# Nanobody variants against a cyanobacterial STAS domain-containing protein

The nanobody covers a patch of β-strands and adjoining loops on a STAS domain-containing protein from Cyanobacteriota. This surface mixes nonpolar valine, isoleucine and proline with threonine, glutamine and several charged side chains.

Target sequence: MEVKTNDYRVWYDPETATVNFQGLIRESQIADYKPLEELLEAIIAQKPPVIAMNLQELEFLNSSGMTILSRFVIGVRNKKIIQLVVRASKKIAWQNKSLANWQRLMPGITLQYE

Starting nanobody sequence: EVQLVESGGGLVQPGGSLRLSCAASGFTFSDSVMAWYRQAPGKGRELVAGILLLGNPNYADSVKGRFTISRDNAKNTLYLQMNSLRPEDTAVYYCAAFPVLTEDVPARWHWGQGTLVTVSS

Predicted complex (target, then binder):
């Protein structure tokens, strides 16, 4: 389970329960995010007891990308049966505000910083 | 070292009950998501039930209403009560742990050796 473009890569490793995000998520049209949405929806549909989001190499996320990832967080929350872990980097500026917003959307998030 | 030791498997008739236990050590049990998985011959490993840090359970559709997962954080023990057993429940059942709040062990699934459950007349 993987999405790879010239700018970014997202892949799921079920052994570590981790969806890894790497690079620059900056597509200009929401339709170009369809493969990413499908990957994230497929992970939720498996109803794993844990999902870890590894954001430590996600250097940039535009507003449309933020919408896609926020929908994923809401989707995880709505299942009520999934523990969400977010691995973040204090060195990557967009993450500070976004993590606070996601904690408000899903208070049960476990945050881990580098 | 993470250790997960399952017990309570065995041979049982259809409609019968079994209770599985998993004794855990080598990690902080209360900081971990715990789960039962099973693997029938010739099939992949599948989730049976999971239980979050605060006790919220998650069940596969095939076992809802028949199986109950529980945890005892004081005894570092995970349980699975299996009622109304069917032949299709025959599998090796694995205890699994995912530590979420500690750096002392890798944040991944850790597996026990499994306990065989056979449901047959």
């Amino acid at each position: 389970m993987e999405v790879k473009t010239n700018d970014y890569r997202v892949w799921y490793d079920p052994e570590t329960a981790t969806v890894n995000f790497q690079g620059l998520i900056r597509e200009s049209q929401i339709a170009d995010y369809k493969p990413l949405e499908e990957l994230l929806e497929a992970i939720i549909a498996q109803k794993p007891p844990v999902i870890a989001m590894n954001l430590q190499e996600l250097e940039f996320l535009n507003s449309s990308g933020m919408t896609i990832l926020s929908r994923f967080v809401i989707g995880v929350r709505n299942k009520k049966i999934i523990q969400l872990v977010v691995r973040a980097s204090k060195k990557i500026a967009w993450q500070n505000k976004s993590l606070a917003n996601w904690q408000r959307l899903m208070p049960g998030i476990t945050l881990q910083y580098e | 070292e993470v250790q997960l030791v399952e017990s309570g498997g065995g041979l049982v008739q259809p409609g019968g009950s079994l209770r599985l236990s998993c004794a855990a050590s080598g990690f902080t049990f209360s900081d971990s998501v715990m789960a039962w998985y099973r693997q029938a011959p010739g099939k992949g490993r599948e989730l049976v039930a999971g239980i979050l840090l605060l006790g919220n359970p998650n069940y596969a559709d095939s076992v809802k209403g028949r199986f109950t997962i529980s945890r005892d954080n004081a005894k570092n023990t995970l349980y699975l009560q299996m009622n109304s057993l069917r032949p299709e429940d025959t599998a090796v059942y694995y205890c699994a742990a995912f530590p979420v709040l500690t750096e002392d062990v890798p944040a991944r699934w850790h597996w026990g050796q499994g306990t065989l459950v056979t449901v047959s007349s």

All structures and binding effects here are computed predictions, with no experimental measurement behind them. Numbering is sequential along each chain and follows no antibody scheme. Each design is built on and compared with the template, the best design so far, which is initially the starting nanobody.

1. R108Q, in CDR3, ranks lower than the template. Binder Arg108 rests against target Thr16, whereas the glutamine design cannot be placed reliably on the target. A shorter, uncharged side chain may suit this loop less well, but there is no dependable structure to show why.

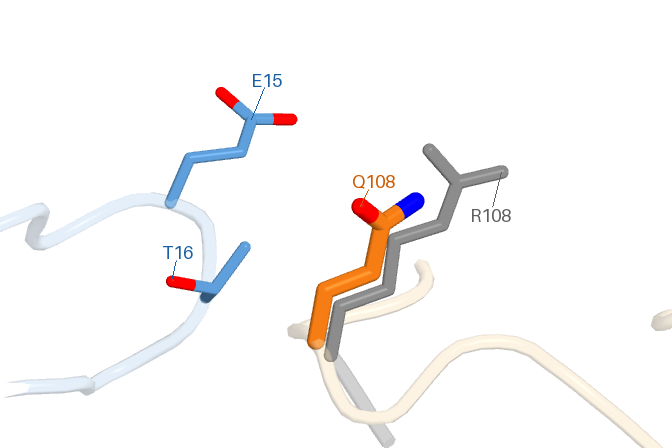
R108Q near target Glu15 and Thr16, with the old side chain in gray, the new one in orange and target residues in blue. Each close-up shows one of several predicted models, with close polar atoms joined by dashes; the description keeps to bonds found in a majority of the models.

2. L53Y, in CDR2, gives a predicted loss. Binder Leu53 only grazes target Gln83, and with tyrosine the arrangement of the complex is uncertain. The larger ring may be hard to accommodate.

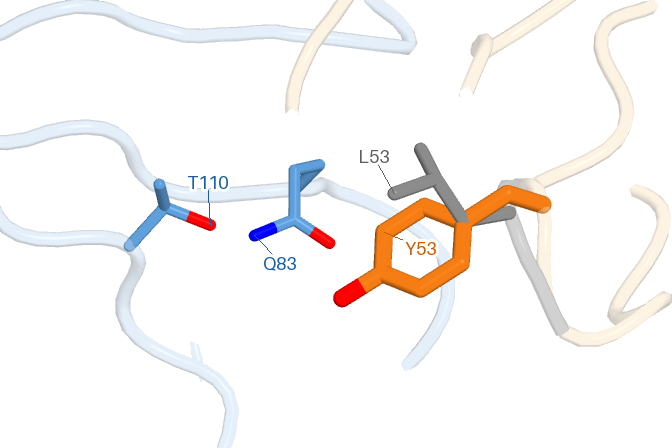
L53Y with target Gln83 and Thr110.

3. N56W, also in CDR2, ranks lower. Binder Asn56 lies just within reach of target Lys80. The tryptophan design yields no trustworthy binding geometry, so a poor fit of the bulky indole beside this loop is only an inference.

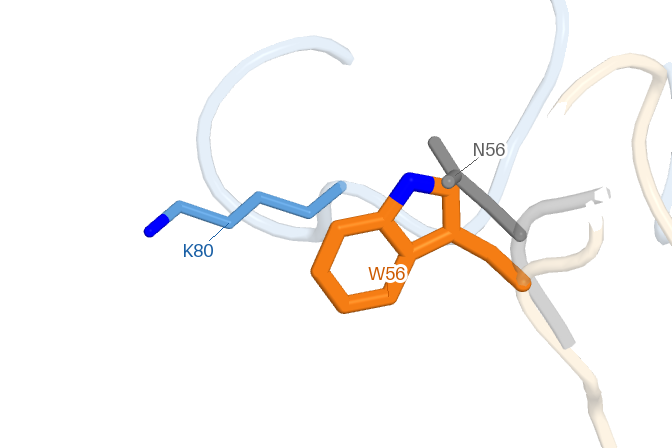
N56W beside target Lys80.

4. F98Y, in CDR3, brings a large predicted gain and becomes the template. Like phenylalanine, binder Tyr98 lies against target Thr16, Ala17 and Val50, but its hydroxyl adds hydrogen bonds to the Thr16 backbone and to target Arg87. The site appears to suit a ring that covers nonpolar surface while meeting polar groups at its rim. Elsewhere, binder Leu53 settles against target Gln83, binder Val100 meets target Thr110, and binder Asn58 gains a hydrogen bond to the backbone of target Ile81. Binder Lys64 no longer sits near the like charge of target Lys47, while binder Val33 loses contact with target Pro49.

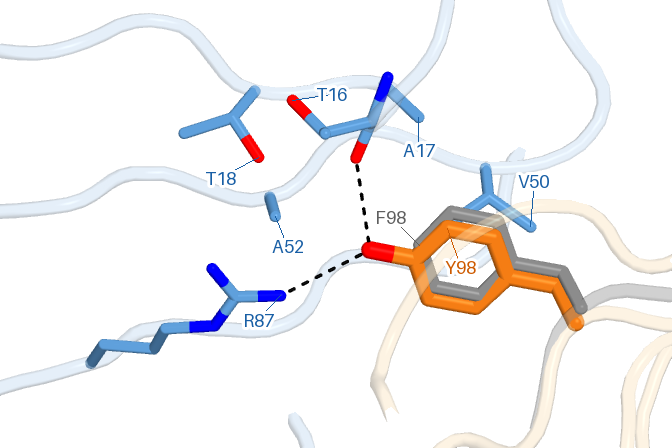
F98Y among target Thr16, Ala17, Thr18, Val50, Ala52 and Arg87.

5. V33M, N58L and L101N together rank far lower. In the template, binder Val33 in CDR1 touches target Val50 and Gln83, binder Asn58 in CDR2 hydrogen-bonds to the backbone of target Lys47 and Ile81, and binder Leu101 in CDR3 covers target Thr110. A leucine side chain cannot make asparagine's hydrogen bonds, but with no reliable complex and three simultaneous changes, the cause is unresolved.

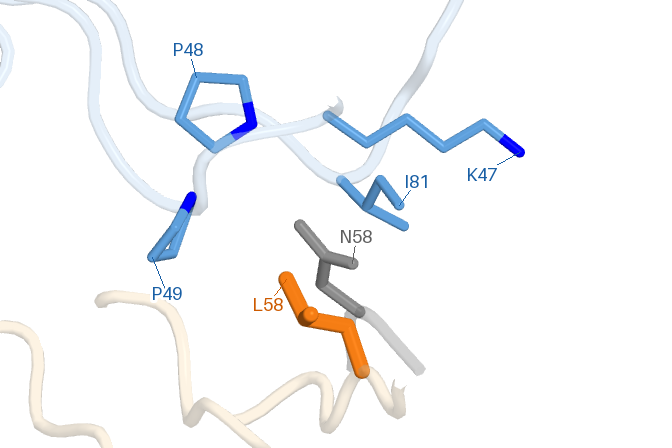
N58L with target Lys47, Pro48, Pro49 and Ile81.

6. E103P, in CDR3, leaves the ranking about level, and the template stays. Neither glutamate nor proline keeps up contact with the target, which may explain the tolerance. Binder Val33 regains target Pro49 without evident benefit.

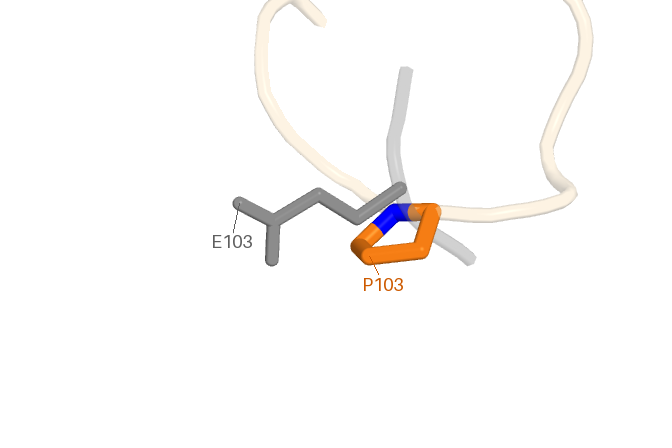
E103P, with no target residue close enough to draw.

7. D104G, in CDR3, causes a large predicted loss. Neither residue engages the target steadily, and binder Val33 again picks up target Pro49, so the contacts do not explain the result.

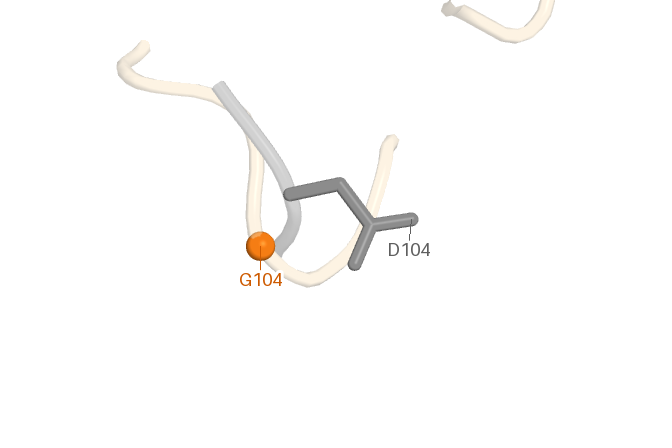
D104G, with no target residue within drawing range.

8. L54D, in CDR2, ranks about the same and is not carried forward from this design. Neither side chain has a lasting target contact, consistent with the position accepting either a nonpolar or an acidic group.

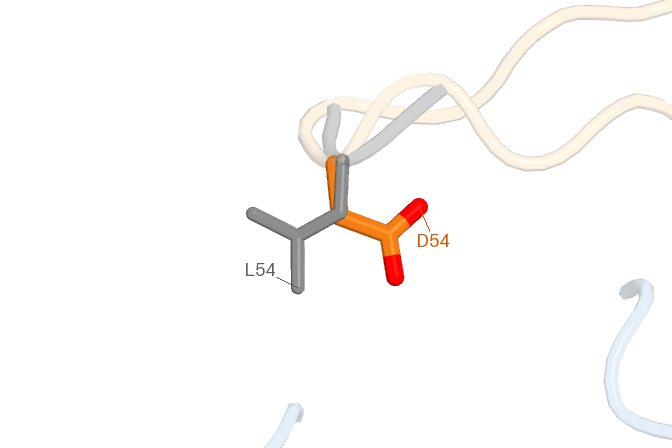
L54D, with no target residue near enough to show.

9. With R108S, the design ranks far lower. Binder Ser108 still touches target Thr16, as arginine does, but binder Leu52 and Leu53 both lose their packing against target Gln83. The long, charged arginine may help seat the nanobody in a way that touching Thr16 alone does not.

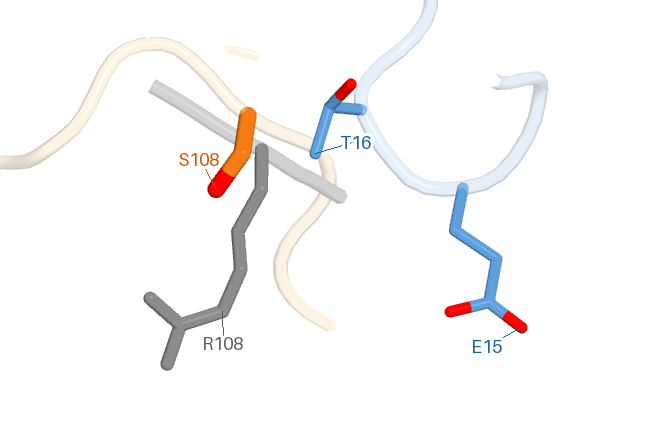
R108S near target Glu15 and Thr16.

10. L53N produces a large predicted loss. Binder Leu53 leans on target Gln83, while the similarly sized but polar asparagine finds no steady partner. Binder Asn58 also loses its bond to the target Ile81 backbone, and binder Tyr98 loses both its bond and its packing with target Thr16, although binder Val33 regains target Pro49. Leucine's nonpolar contact may therefore steady the wider interface.

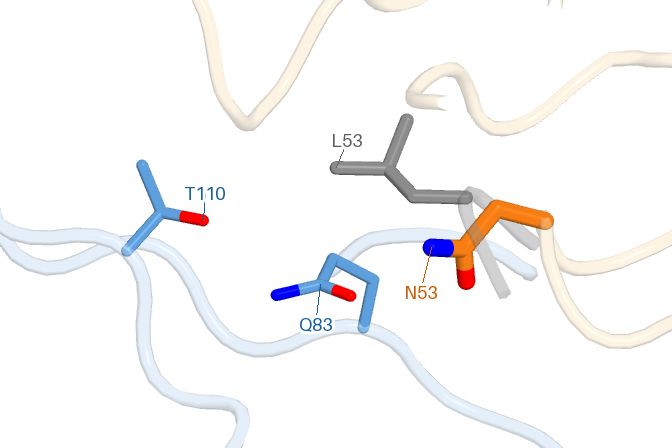
L53N with target Gln83 and Thr110.

11. Combining L53N, T102Y and R108V ranks far lower. Binder Asn53 merely brushes target Gln83, and binder Val108 trades arginine's contact with target Thr16 for a marginal one with target Arg87. Binder position 102 has no steady contact before or after. Binder Leu52 also slips off target Ile82, and binder Asn58 loses its bond to target Ile81. L53N is costly alone, so the effects of the other two are unclear.

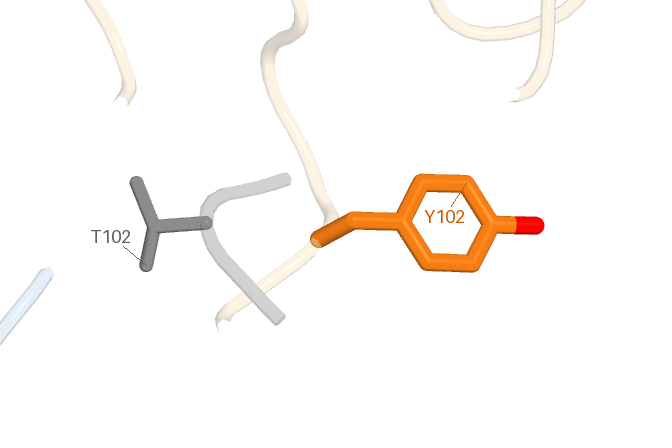
T102Y, with the old binder laid onto the new pose and no target residue close enough to draw.

12. A107Q, in CDR3, makes little difference to the ranking and is not adopted. Binder Ala107 skims target Thr16 and Arg87. Glutamine also reaches target Gln112, but all these contacts remain slight, so its extra length seems to add little packing. Binder Val33 regains target Pro49.

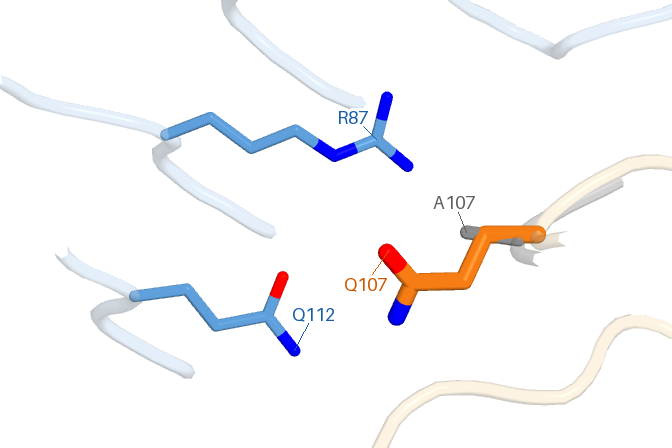
A107Q near target Arg87 and Gln112.

13. On its own, L101N gives a large predicted loss. Binder Leu101 sits against target Thr110, whereas asparagine makes only glancing contact with target Gln112. The contact of binder Leu53 with target Gln83 and the bond from binder Asn58 to target Ile81 also disappear. Although polar, threonine carries a methyl group, and this strand probably prefers a nonpolar partner.

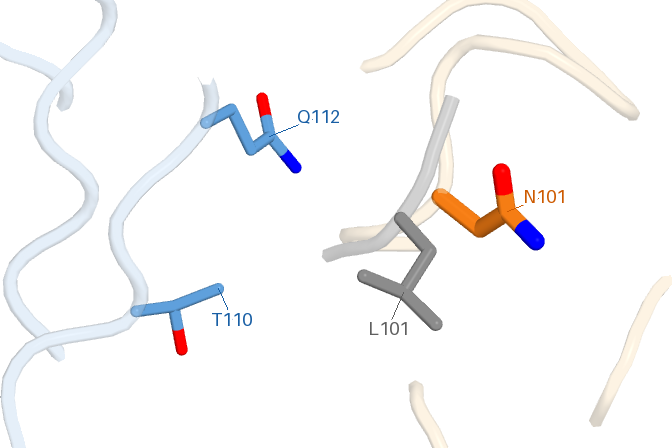
L101N with target Thr110 and Gln112.

14. G50L, L53V and N58G, all in CDR2, rank far lower together. Binder Gly50 grazes target Pro49, and leucine adds only a faint touch on target Ile81. Binder Val53 keeps the contact with target Gln83 and hydrogen-bonds to it through its own backbone, but binder Gly58 forfeits the bonds to target Lys47 and Ile81. The nanobody shifts, bringing its Leu54 onto target Gly108 and separating its Leu47, Asn56 and Tyr98 from target Pro49, Lys80 and Thr16, respectively. Added bulk and lost hydrogen bonds may both contribute, but neither is isolated.

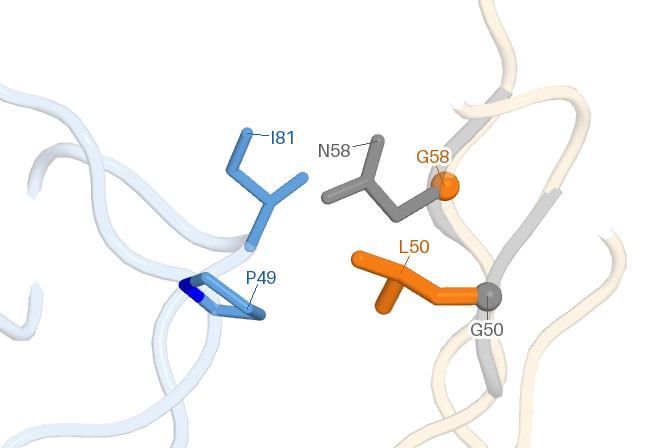
N58G and G50L near target Pro49 and Ile81, with the old binder laid onto the new pose.

15. L54D, D104G and A107L together yield a predicted gain, and all three enter the template. Binder positions 54 and 104 still lack steady target contacts. Where alanine hardly reaches the target, binder Leu107 lies across target Val85, Arg87 and Gln112. Binder Trp111 gains a hydrogen bond to target Glu15, and binder Val33 regains target Pro49. Nonpolar coverage of the strands is a plausible cause, since L54D alone is neutral and D104G alone ranks far lower. However, A107L is not tested alone, and the substitutions may depend on one another.

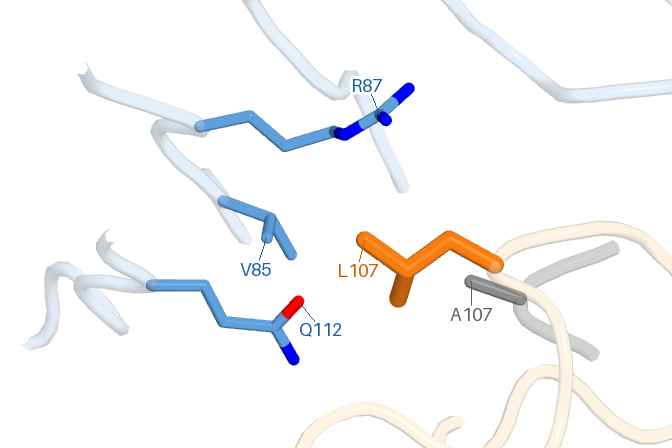
A107L with target Val85, Arg87 and Gln112.

16. L107P ranks higher and is kept. Of leucine's partners, binder Pro107 retains only target Arg87, which neighboring binder Pro106 now also rests against. Hydrogen bonds from binder Trp111 and the binder Trp109 backbone to target Glu15 are lost. Contacts alone do not account for the predicted gain; consecutive prolines may stiffen CDR3 in a shape that suits the strands.

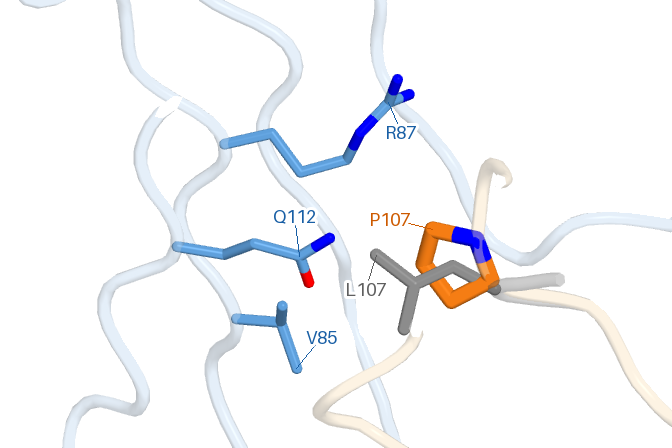
L107P with target Val85, Arg87 and Gln112.

Design 16 is the best overall. It carries L54D, F98Y, D104G and A107P, ranks far higher than the start, and has a confidently predicted interface.

Final sequence: EVQLVESGGGLVQPGGSLRLSCAASGFTFSDSVMAWYRQAPGKGRELVAGILLDGNPNYADSVKGRFTISRDNAKNTLYLQMNSLRPEDTAVYYCAAYPVLTEGVPPRWHWGQGTLVTVSS

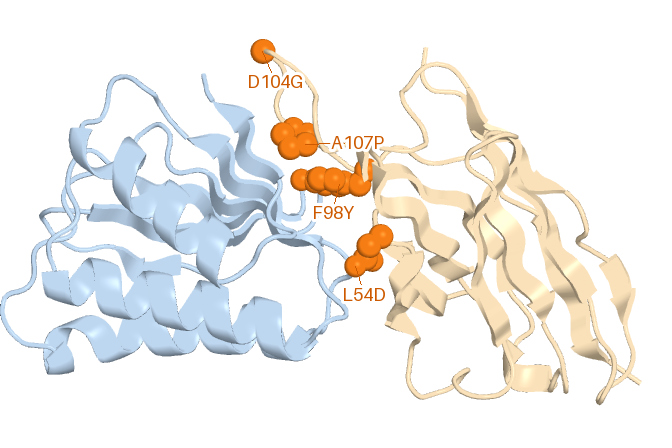
The whole final complex, with the target in pale blue, the binder in pale orange and side chains that differ from the start as orange spheres.

Against this target, the predictions favor nonpolar packing edged by hydrogen bonds to loop backbone. The clearest preference is tyrosine at binder position 98, covering target Ala17 and Val50 and bonding to the Thr16 backbone. Leucines at binder positions 53 and 101 suit target Gln83 and Thr110, and arginine at binder position 108 suits the target Thr16 loop. Proline is the preferred residue at binder position 107, against target Arg87. In the best model, binder Asn56 bonds to the target backbone at Lys80, and binder Asn58 at Lys47 and Ile81. Binder Val33, Leu47 and Trp109 cover the target Pro49–Val50 patch, binder Leu52 covers target Ile81 and Ile82, and binder Val100 covers target Val85, though none of these five is varied alone.

The predictions disfavor asparagine in place of the contacting leucines, large aromatics at binder positions 53 and 56, and shorter replacements for binder Arg108. Binder positions 54 and 103 tolerate the substitutions tried, but lack of contact does not guarantee tolerance: glycine at binder position 104 is a large predicted loss alone and is accepted only alongside other changes.